A lone tryptophan sits among the leucines, phenylalanines and methionine that line the binding site on the target, a globin from Acidihalobacter. The binder is a 63-residue minibinder with three helices.

Target sequence: MRITAERIGLQAIRAIVHDFYANVRRDPVLGPRFETIIQDWPAHEAKLTHFWWGALGGPVYARYRYRVVDTHQLIDVESHEIERWLALFTDCLRARLPASEADEWLGRAHAMGGSLTQAVGCR

Starting binder: SSLKEKLIQKGENFHEEFLGPDEEAREILEEFLEEMEEIDPNDEEALYKAYVKVFLKFMAFFF

Structure prediction before any mutation:
Amino acid sequence: MRITAERIGLQAIRAIVHDFYANVRRDPVLGPRFETIIQDWPAHEAKLTHFWWGALGGPVYARYRYRVVDTHQLIDVESHEIERWLALFTDCLRARLPASEADEWLGRAHAMGGSLTQAVGCR
Amino acid sequence: SSLKEKLIQKGENFHEEFLGPDEEAREILEEFLEEMEEIDPNDEEALYKAYVKVFLKFMAFFF
Repeated sequence: MRITAERIGLQAIRAIVHDFYANVRRDPVLGPRFETIIQDWPAHEAKLTHFWWGALGGPVYARYRYRVVDTHQLIDVESHEIERWLALFTDCLRARLPASEADEWLGRAHAMGGSLTQAVGCR
Repeated sequence: SSLKEKLIQKGENFHEEFLGPDEEAREILEEFLEEMEEIDPNDEEALYKAYVKVFLKFMAFFF
């Protein structure tokens, strides 16, 4: 059985990440937030493509050290923003992937989003 | 001891669960652990400040 990243494929992951951030930028809730966070959208998309490739078991192919997100802008992120993020991500995955691959990737995204929501609620 | 150990564990758990494959995230965790070693266990303000700093860096991997 091939690893999940290779079954989905790097080009598909890149396309989903691109579609997702296009949707984020148009979203009336998330768009304004992300415009304060992200200063170089192509660089951010490349870093997140590599991140999800690795999270899905793919071997490292890049090192990202340049600023993609100003972390000080994240101090006031709210739980509903994380939940909206997950909803948009769900739509993008299900539009492009078979259910089993979408659900596997979504499981990882929801676990991470849930942990972030818990941490945000405790601050 | 308890607060310092709790915050170290929180940082290690998030990294292990979500960020383990990423080399930059490992370097961020190592820097956080080195910083925590230098902080007086009774200096709660400094402990929380270091933890908030690493948490924001980890959150950036999601966004």

The tryptophan, target W85, meets binder F62 at the end of helix 3. Binder F55, L56, M59, F61 and the terminal F63 extend this hydrophobic contact, while F14 and F18 of helix 1 lie against target M112 and S115. All structures and binding outcomes here are computational estimates, and none has been measured. Each step mutates the template, meaning the best design so far, and is compared with it.

## Step 1: F62Y

F62Y sharply decreases predicted affinity. In the template, this phenylalanine nestles among target W85, L86, M112, G113 and L116. The variant cannot be placed reliably on the target, so the cause must be inferred: tyrosine adds a hydroxyl, which is probably costly to bury in so nonpolar a pocket.

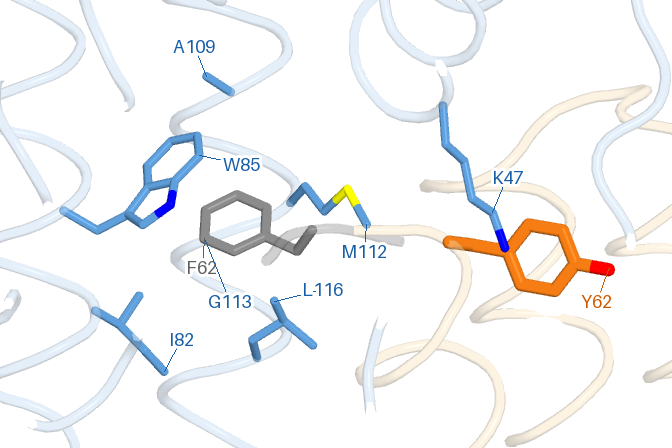
F62Y laid onto the template's pose, with the old side chain gray, the new one orange, and target residues including W85, M112 and L116 blue. Here and below, any dashes link polar atoms that lie close in one sampled model; the text counts only contacts that most of the models share.

## Step 2: F18L and M59A

Together, F18L and M59A cause a large decrease in predicted affinity and leave the binding mode uncertain. Binder F18 originally covers target A111, M112 and S115, while M59 reaches from helix 3 to target L74, V77 and L116. Both mutations remove nonpolar surface, but their effects cannot be separated here.

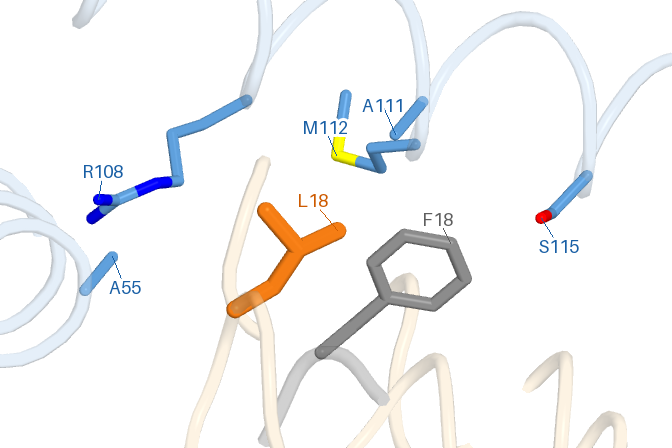
F18L beside target R108, A111, M112 and S115.

## Step 3: A60L

With A60L, predicted affinity falls steeply. The helix 3 alanine only grazes target V69, T71 and L74, which might suggest room for more bulk. Yet the leucine variant yields no dependable model of the complex. Its branched shape may fit poorly, although the contacts do not establish this.

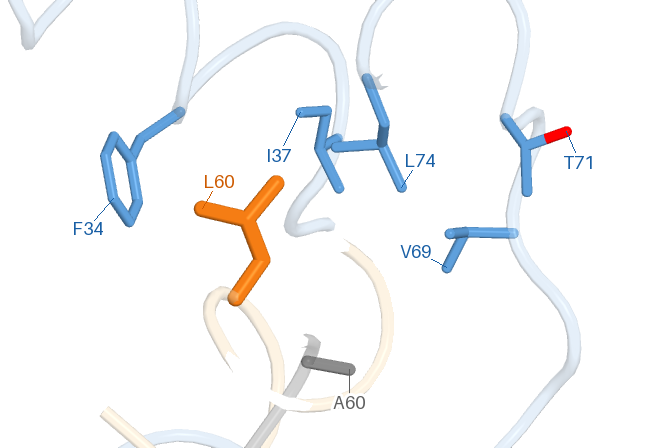
A60L with target V69, T71 and L74.

## Step 4: F14V

F14V lowers predicted affinity by a wide margin. The ring of binder F14 spans target M112, S115 and L116. Valine is still hydrophobic, but it is shorter and less favorable in a helix. Either property could explain why the variant finds no convincing position on the target.

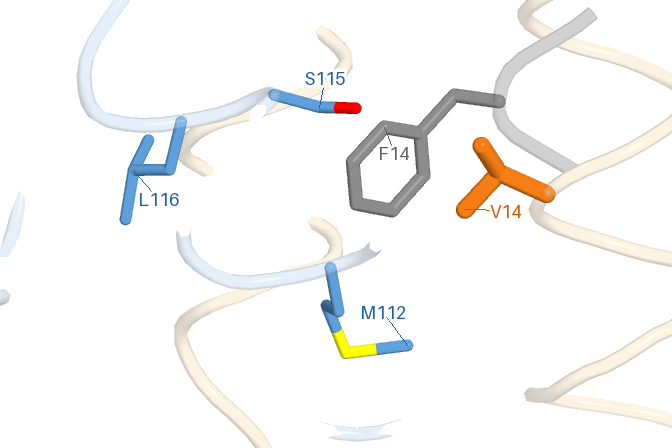
F14V facing target M112, S115 and L116.

## Step 5: F18M and M59I

The pair F18M and M59I strongly decreases predicted affinity, and its contacts are unresolved. A flexible chain replaces the flat ring over target A111 and M112, and a branched one replaces the methionine beside target L74 and V77. Hydrophobicity alone appears insufficient for at least one of these positions.

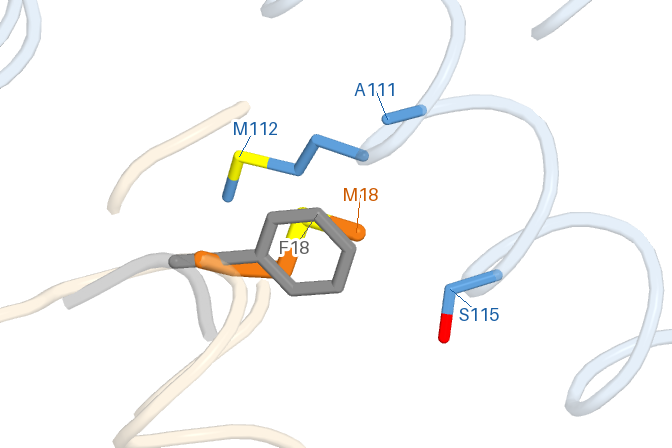
F18M laid onto the template's pose, near target A111, M112 and S115.

## Step 6: F18N

On its own, F18N brings a large drop in predicted affinity. No trustworthy bound structure emerges, but a small polar amide is unlikely to cover target A111 and M112 as phenylalanine does. This single mutation shows that position 18 is sensitive in its own right.

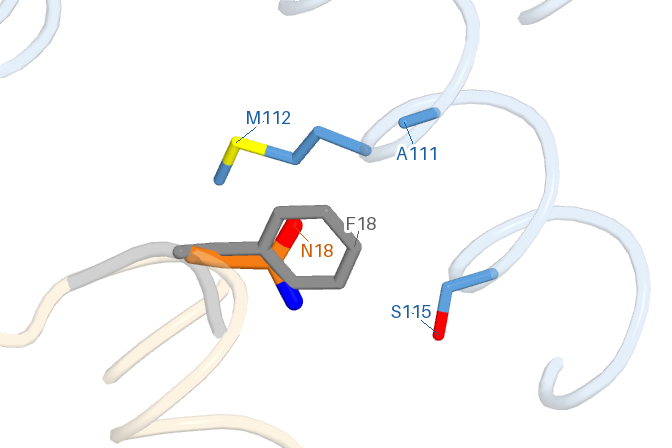
F18N overlaid on the template's pose, with target A111, M112 and S115.

## Step 7: F18M and L19Y

When F18M is combined with L19Y, predicted affinity decreases greatly. Binder L19, in helix 1, rests against target F51 in the template, but where the tyrosine would sit is unclear. Every variant lacking F18 has fared badly, so loss of that ring may suffice to explain the result.

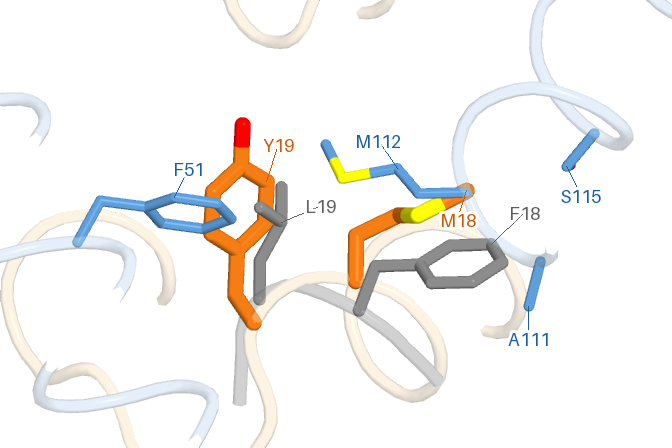
F18M and L19Y laid onto the template's pose, with target F51, A111, M112 and S115.

## Step 8: E24Y and L56E

E24Y with L56E gives far lower predicted affinity and no well-defined complex. The first mutation removes the helix 2 carboxylate that forms a salt bridge with target K47. The second puts a charge where helix 3 meets target L74 and I75. Either could be responsible.

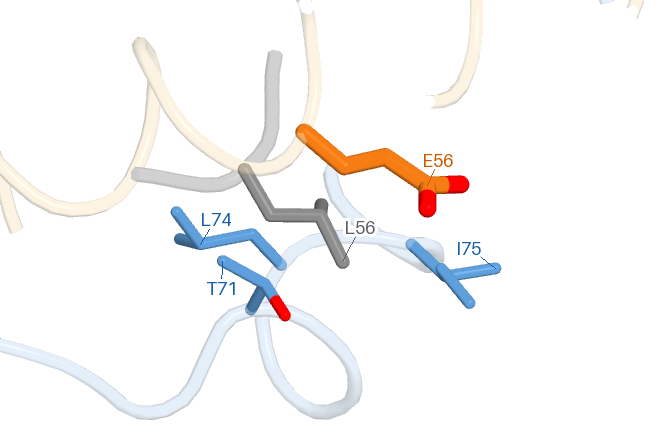
L56E next to target T71, L74 and I75.

## Step 9: K57T

K57T decreases predicted affinity, though less severely than the preceding mutations. Binder K57 only brushes target T71, and the variant's placement is uncertain, so the contacts explain little. Threonine's weaker tendency to form helices may unsettle helix 3.

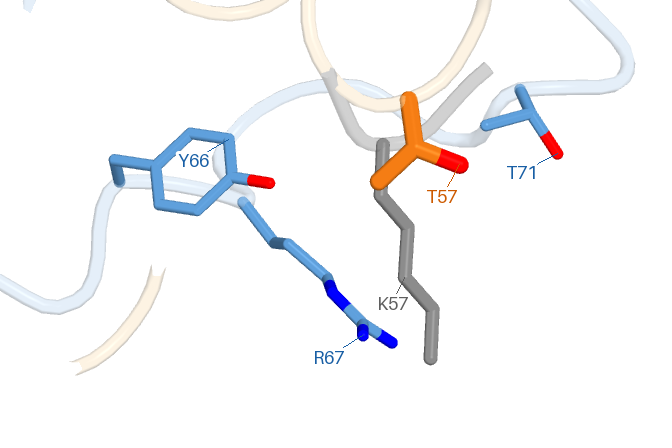
K57T near target Y66, R67 and T71.

## Step 10: F61Y

After F61Y, predicted affinity is much lower. Binder F61 lies against target K47 and F51, near the end of helix 3. Tyrosine keeps the ring, so its hydroxyl presumably lacks room or a partner, though there is no reliable structure in which to check.

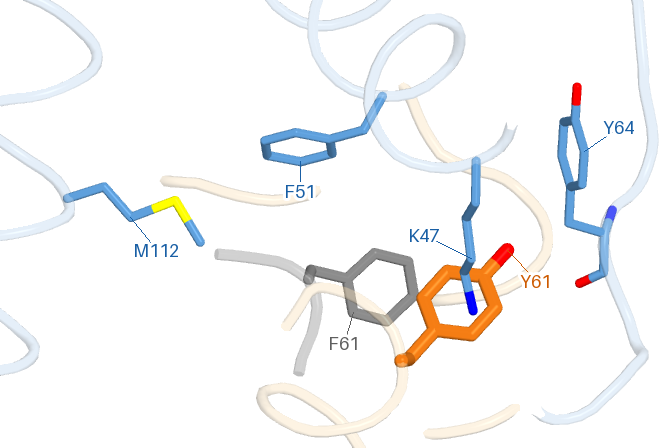
F61Y laid onto the template's pose, among target K47, F51, Y64 and M112.

## Step 11: F61Q

F61Q also decreases predicted affinity sharply, with no settled binding mode. Glutamine gives up the aromatic face presented to target F51. Both replacements add polarity, suggesting a preference for a wholly nonpolar side chain. The starting design is still the template.

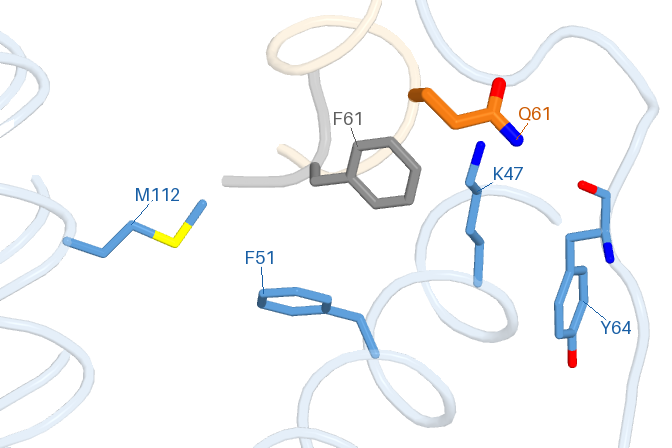
F61Q overlaid on the template's pose, with target K47, F51, Y64 and M112.

## Step 12: V52K and M59A

V52K and M59A together increase predicted affinity. Binder V52 hardly reaches target I75, whereas the longer lysine lies against target V120, probably using its hydrocarbon stem. Binder A59 keeps contact with target L116 but gives up L74 and V77. Elsewhere, binder Y48 and Y51 gain target C122, binder F18 gains target R108, and the salt bridge from binder E23 to target R63 disappears.

A smaller residue at 59 may let helix 3 settle differently, although neither mutation can be credited alone. M59A is evidently acceptable here, which points toward F18L as the likelier problem in step 2. Both mutations enter the template.

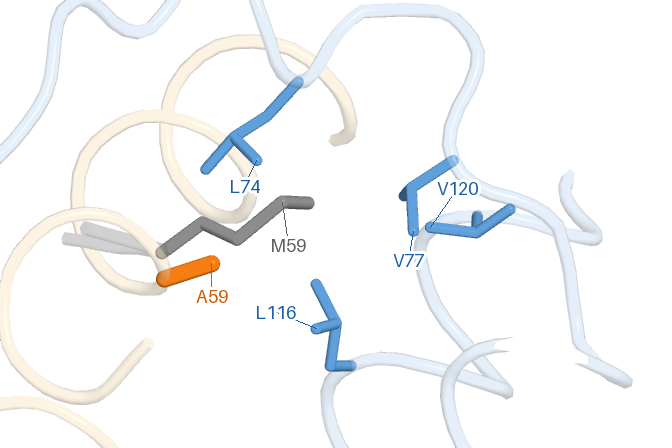
M59A with target L74, V77, L116 and V120.

## Step 13: E17Y

E17Y leaves predicted affinity essentially unchanged. Binder E17, in helix 1, makes a backbone hydrogen bond with target R108. The tyrosine merely skims that arginine, and binder F18 loses contact with it too. These interactions appear to contribute little, and the template keeps E17.

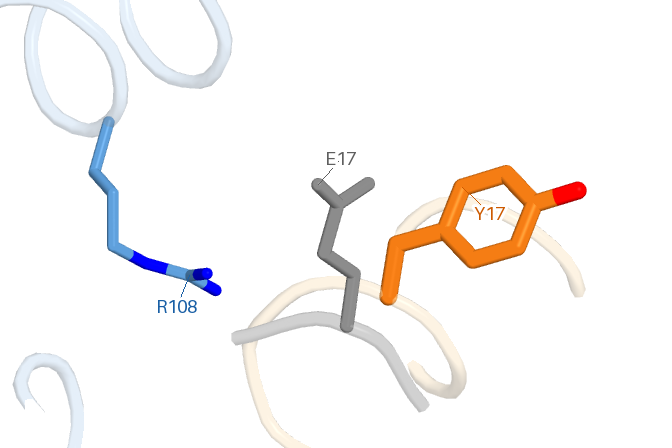
E17Y beside target R108.

## Step 14: D22I

D22I produces a large increase in predicted affinity. The aspartate, in the loop after helix 1, makes only glancing contact with target Y64 and Y66. Isoleucine packs against target F51 and Y66, whose rings probably suit a hydrocarbon far better than a carboxylate. Binder K57 also moves from target T71 to L74, and binder F62 loses its contact with target W85. I22 is carried forward.

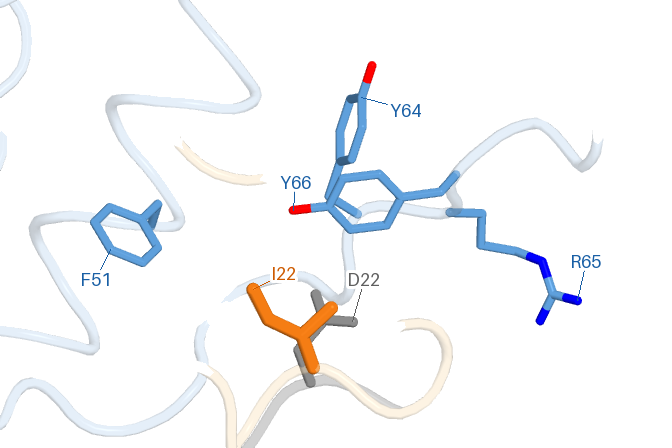
D22I with target F51, Y64, R65 and Y66.

## Step 15: A60Y

With A60Y, predicted affinity increases. Position 60 keeps its backbone hydrogen bond to target K47 and trades contact with target I75 for packing against K47, Y66, D70 and T71. Binder E31, in helix 2, also gains packing and a hydrogen bond with target H72.

A flat ring with a polar tip may suit this partly polar patch better than the leucine of step 3. The template has changed since then, however, so the two are not directly comparable. Y60 joins the template.

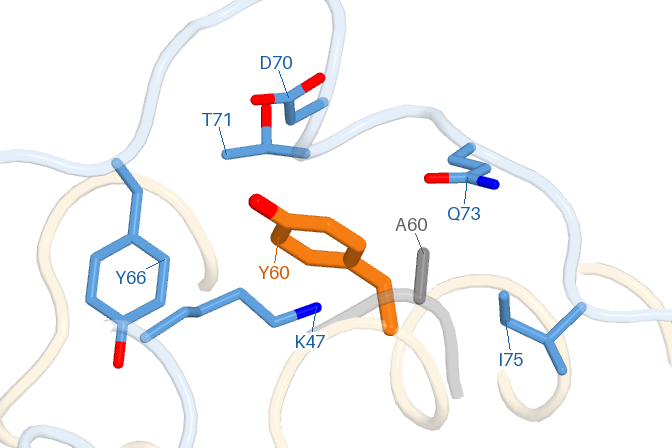
A60Y among target K47, Y66, D70 and T71.

## Step 16: Y48R and Y60G

Combining Y48R with Y60G decreases predicted affinity. In helix 3, the arginine retains the contacts of binder Y48 with target C122 and R123. Glycine, by contrast, scarcely meets target K47 and L74. Binder E24 loses target T71 and binder E31 loses target H72, although binder F63 gains target L116. The missing ring at 60 is the likelier cause, but Y48R is not tested separately. Neither mutation is kept.

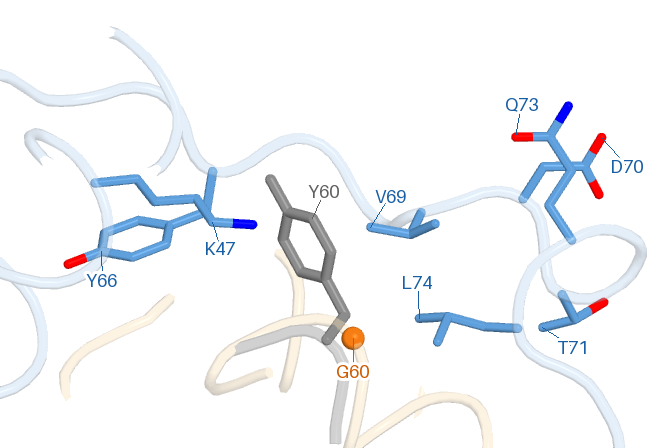
Y60G with target K47, Y66, D70, T71 and L74.

## Step 17: E24K

E24K causes a steep decrease in predicted affinity. In this template, binder E24 lies against target Y66 and T71. The lysine retains only Y66, the binder shifts, and its E31 parts from target H72. Reversing the charge may disturb the seating of helix 2, so the glutamate stays.

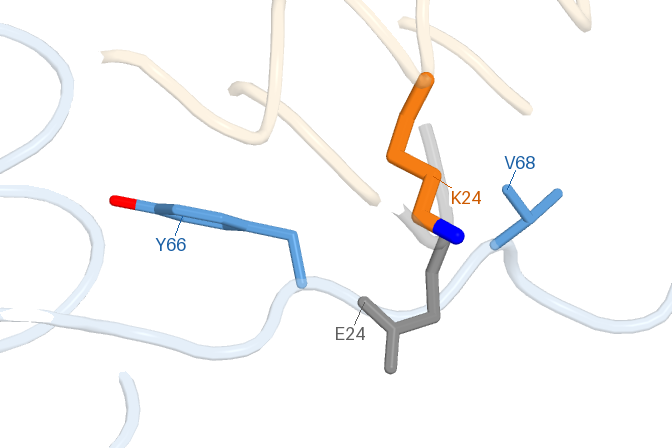
E24K near target Y66 and V68, with the old binder laid onto the new pose.

## Step 18: F61L

F61L greatly reduces predicted affinity. Binder F61 now contacts target Y66 and T71, but leucine reaches only Y66. Binder E24 and E31 lose target T71 and H72, respectively. New contacts from binder I28, L56 and Y60 to target V68, V77 and I37 apparently fail to compensate. Taken with F61Y and F61Q, this suggests that the position needs both the shape and the nonpolar character of phenylalanine.

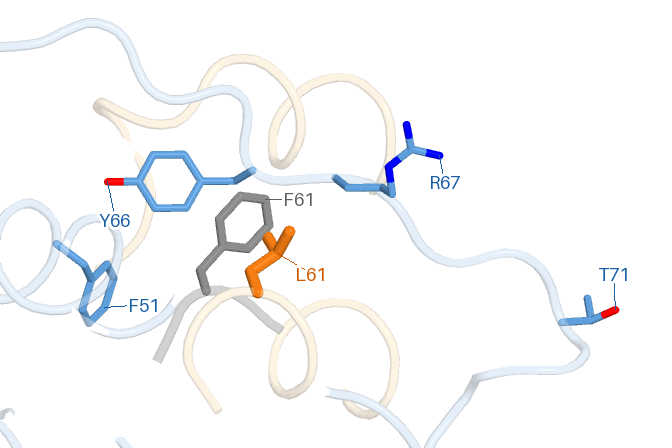
F61L with target F51, Y66, R67 and T71.

## The final design

The best design is the template from step 15. It carries D22I, V52K, M59A and A60Y, and its predicted affinity is far higher than that of the start, with a confidently modelled interface.

Final binder: SSLKEKLIQKGENFHEEFLGPIEEAREILEEFLEEMEEIDPNDEEALYKAYKKVFLKFAYFFF

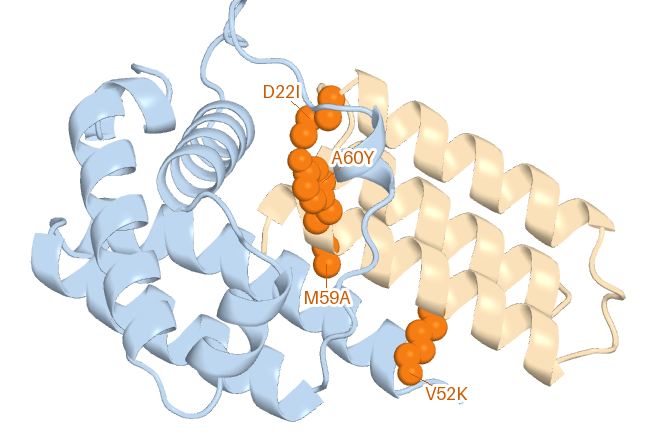
The final complex, with the target pale blue, the binder pale orange, and the side chains from D22I, V52K, M59A and A60Y as orange spheres.

The predictions favor a binder built around phenylalanines. Binder F14 and F18 cover the target helix around M112, and binder F55 and F62 meet target L116. Binder F61 lies against target Y66 and T71, while binder F63 reaches target F34, V77 and W85. Binder L56 adds nonpolar packing and a backbone hydrogen bond at target I75. The case for binder F55 and F63 rests on modelled contacts alone.

Around this core, the predictions favor a hydrophobic residue at binder position 22, facing target F51 and Y66, with tyrosine at 60 and glutamate at 24. Lysine at 52 and alanine at 59 are supported as a pair. They disfavor smaller side chains in place of the rings at 14, 18 and 61, added hydroxyls at 61 and 62, threonine at 57, and a positive charge at 24.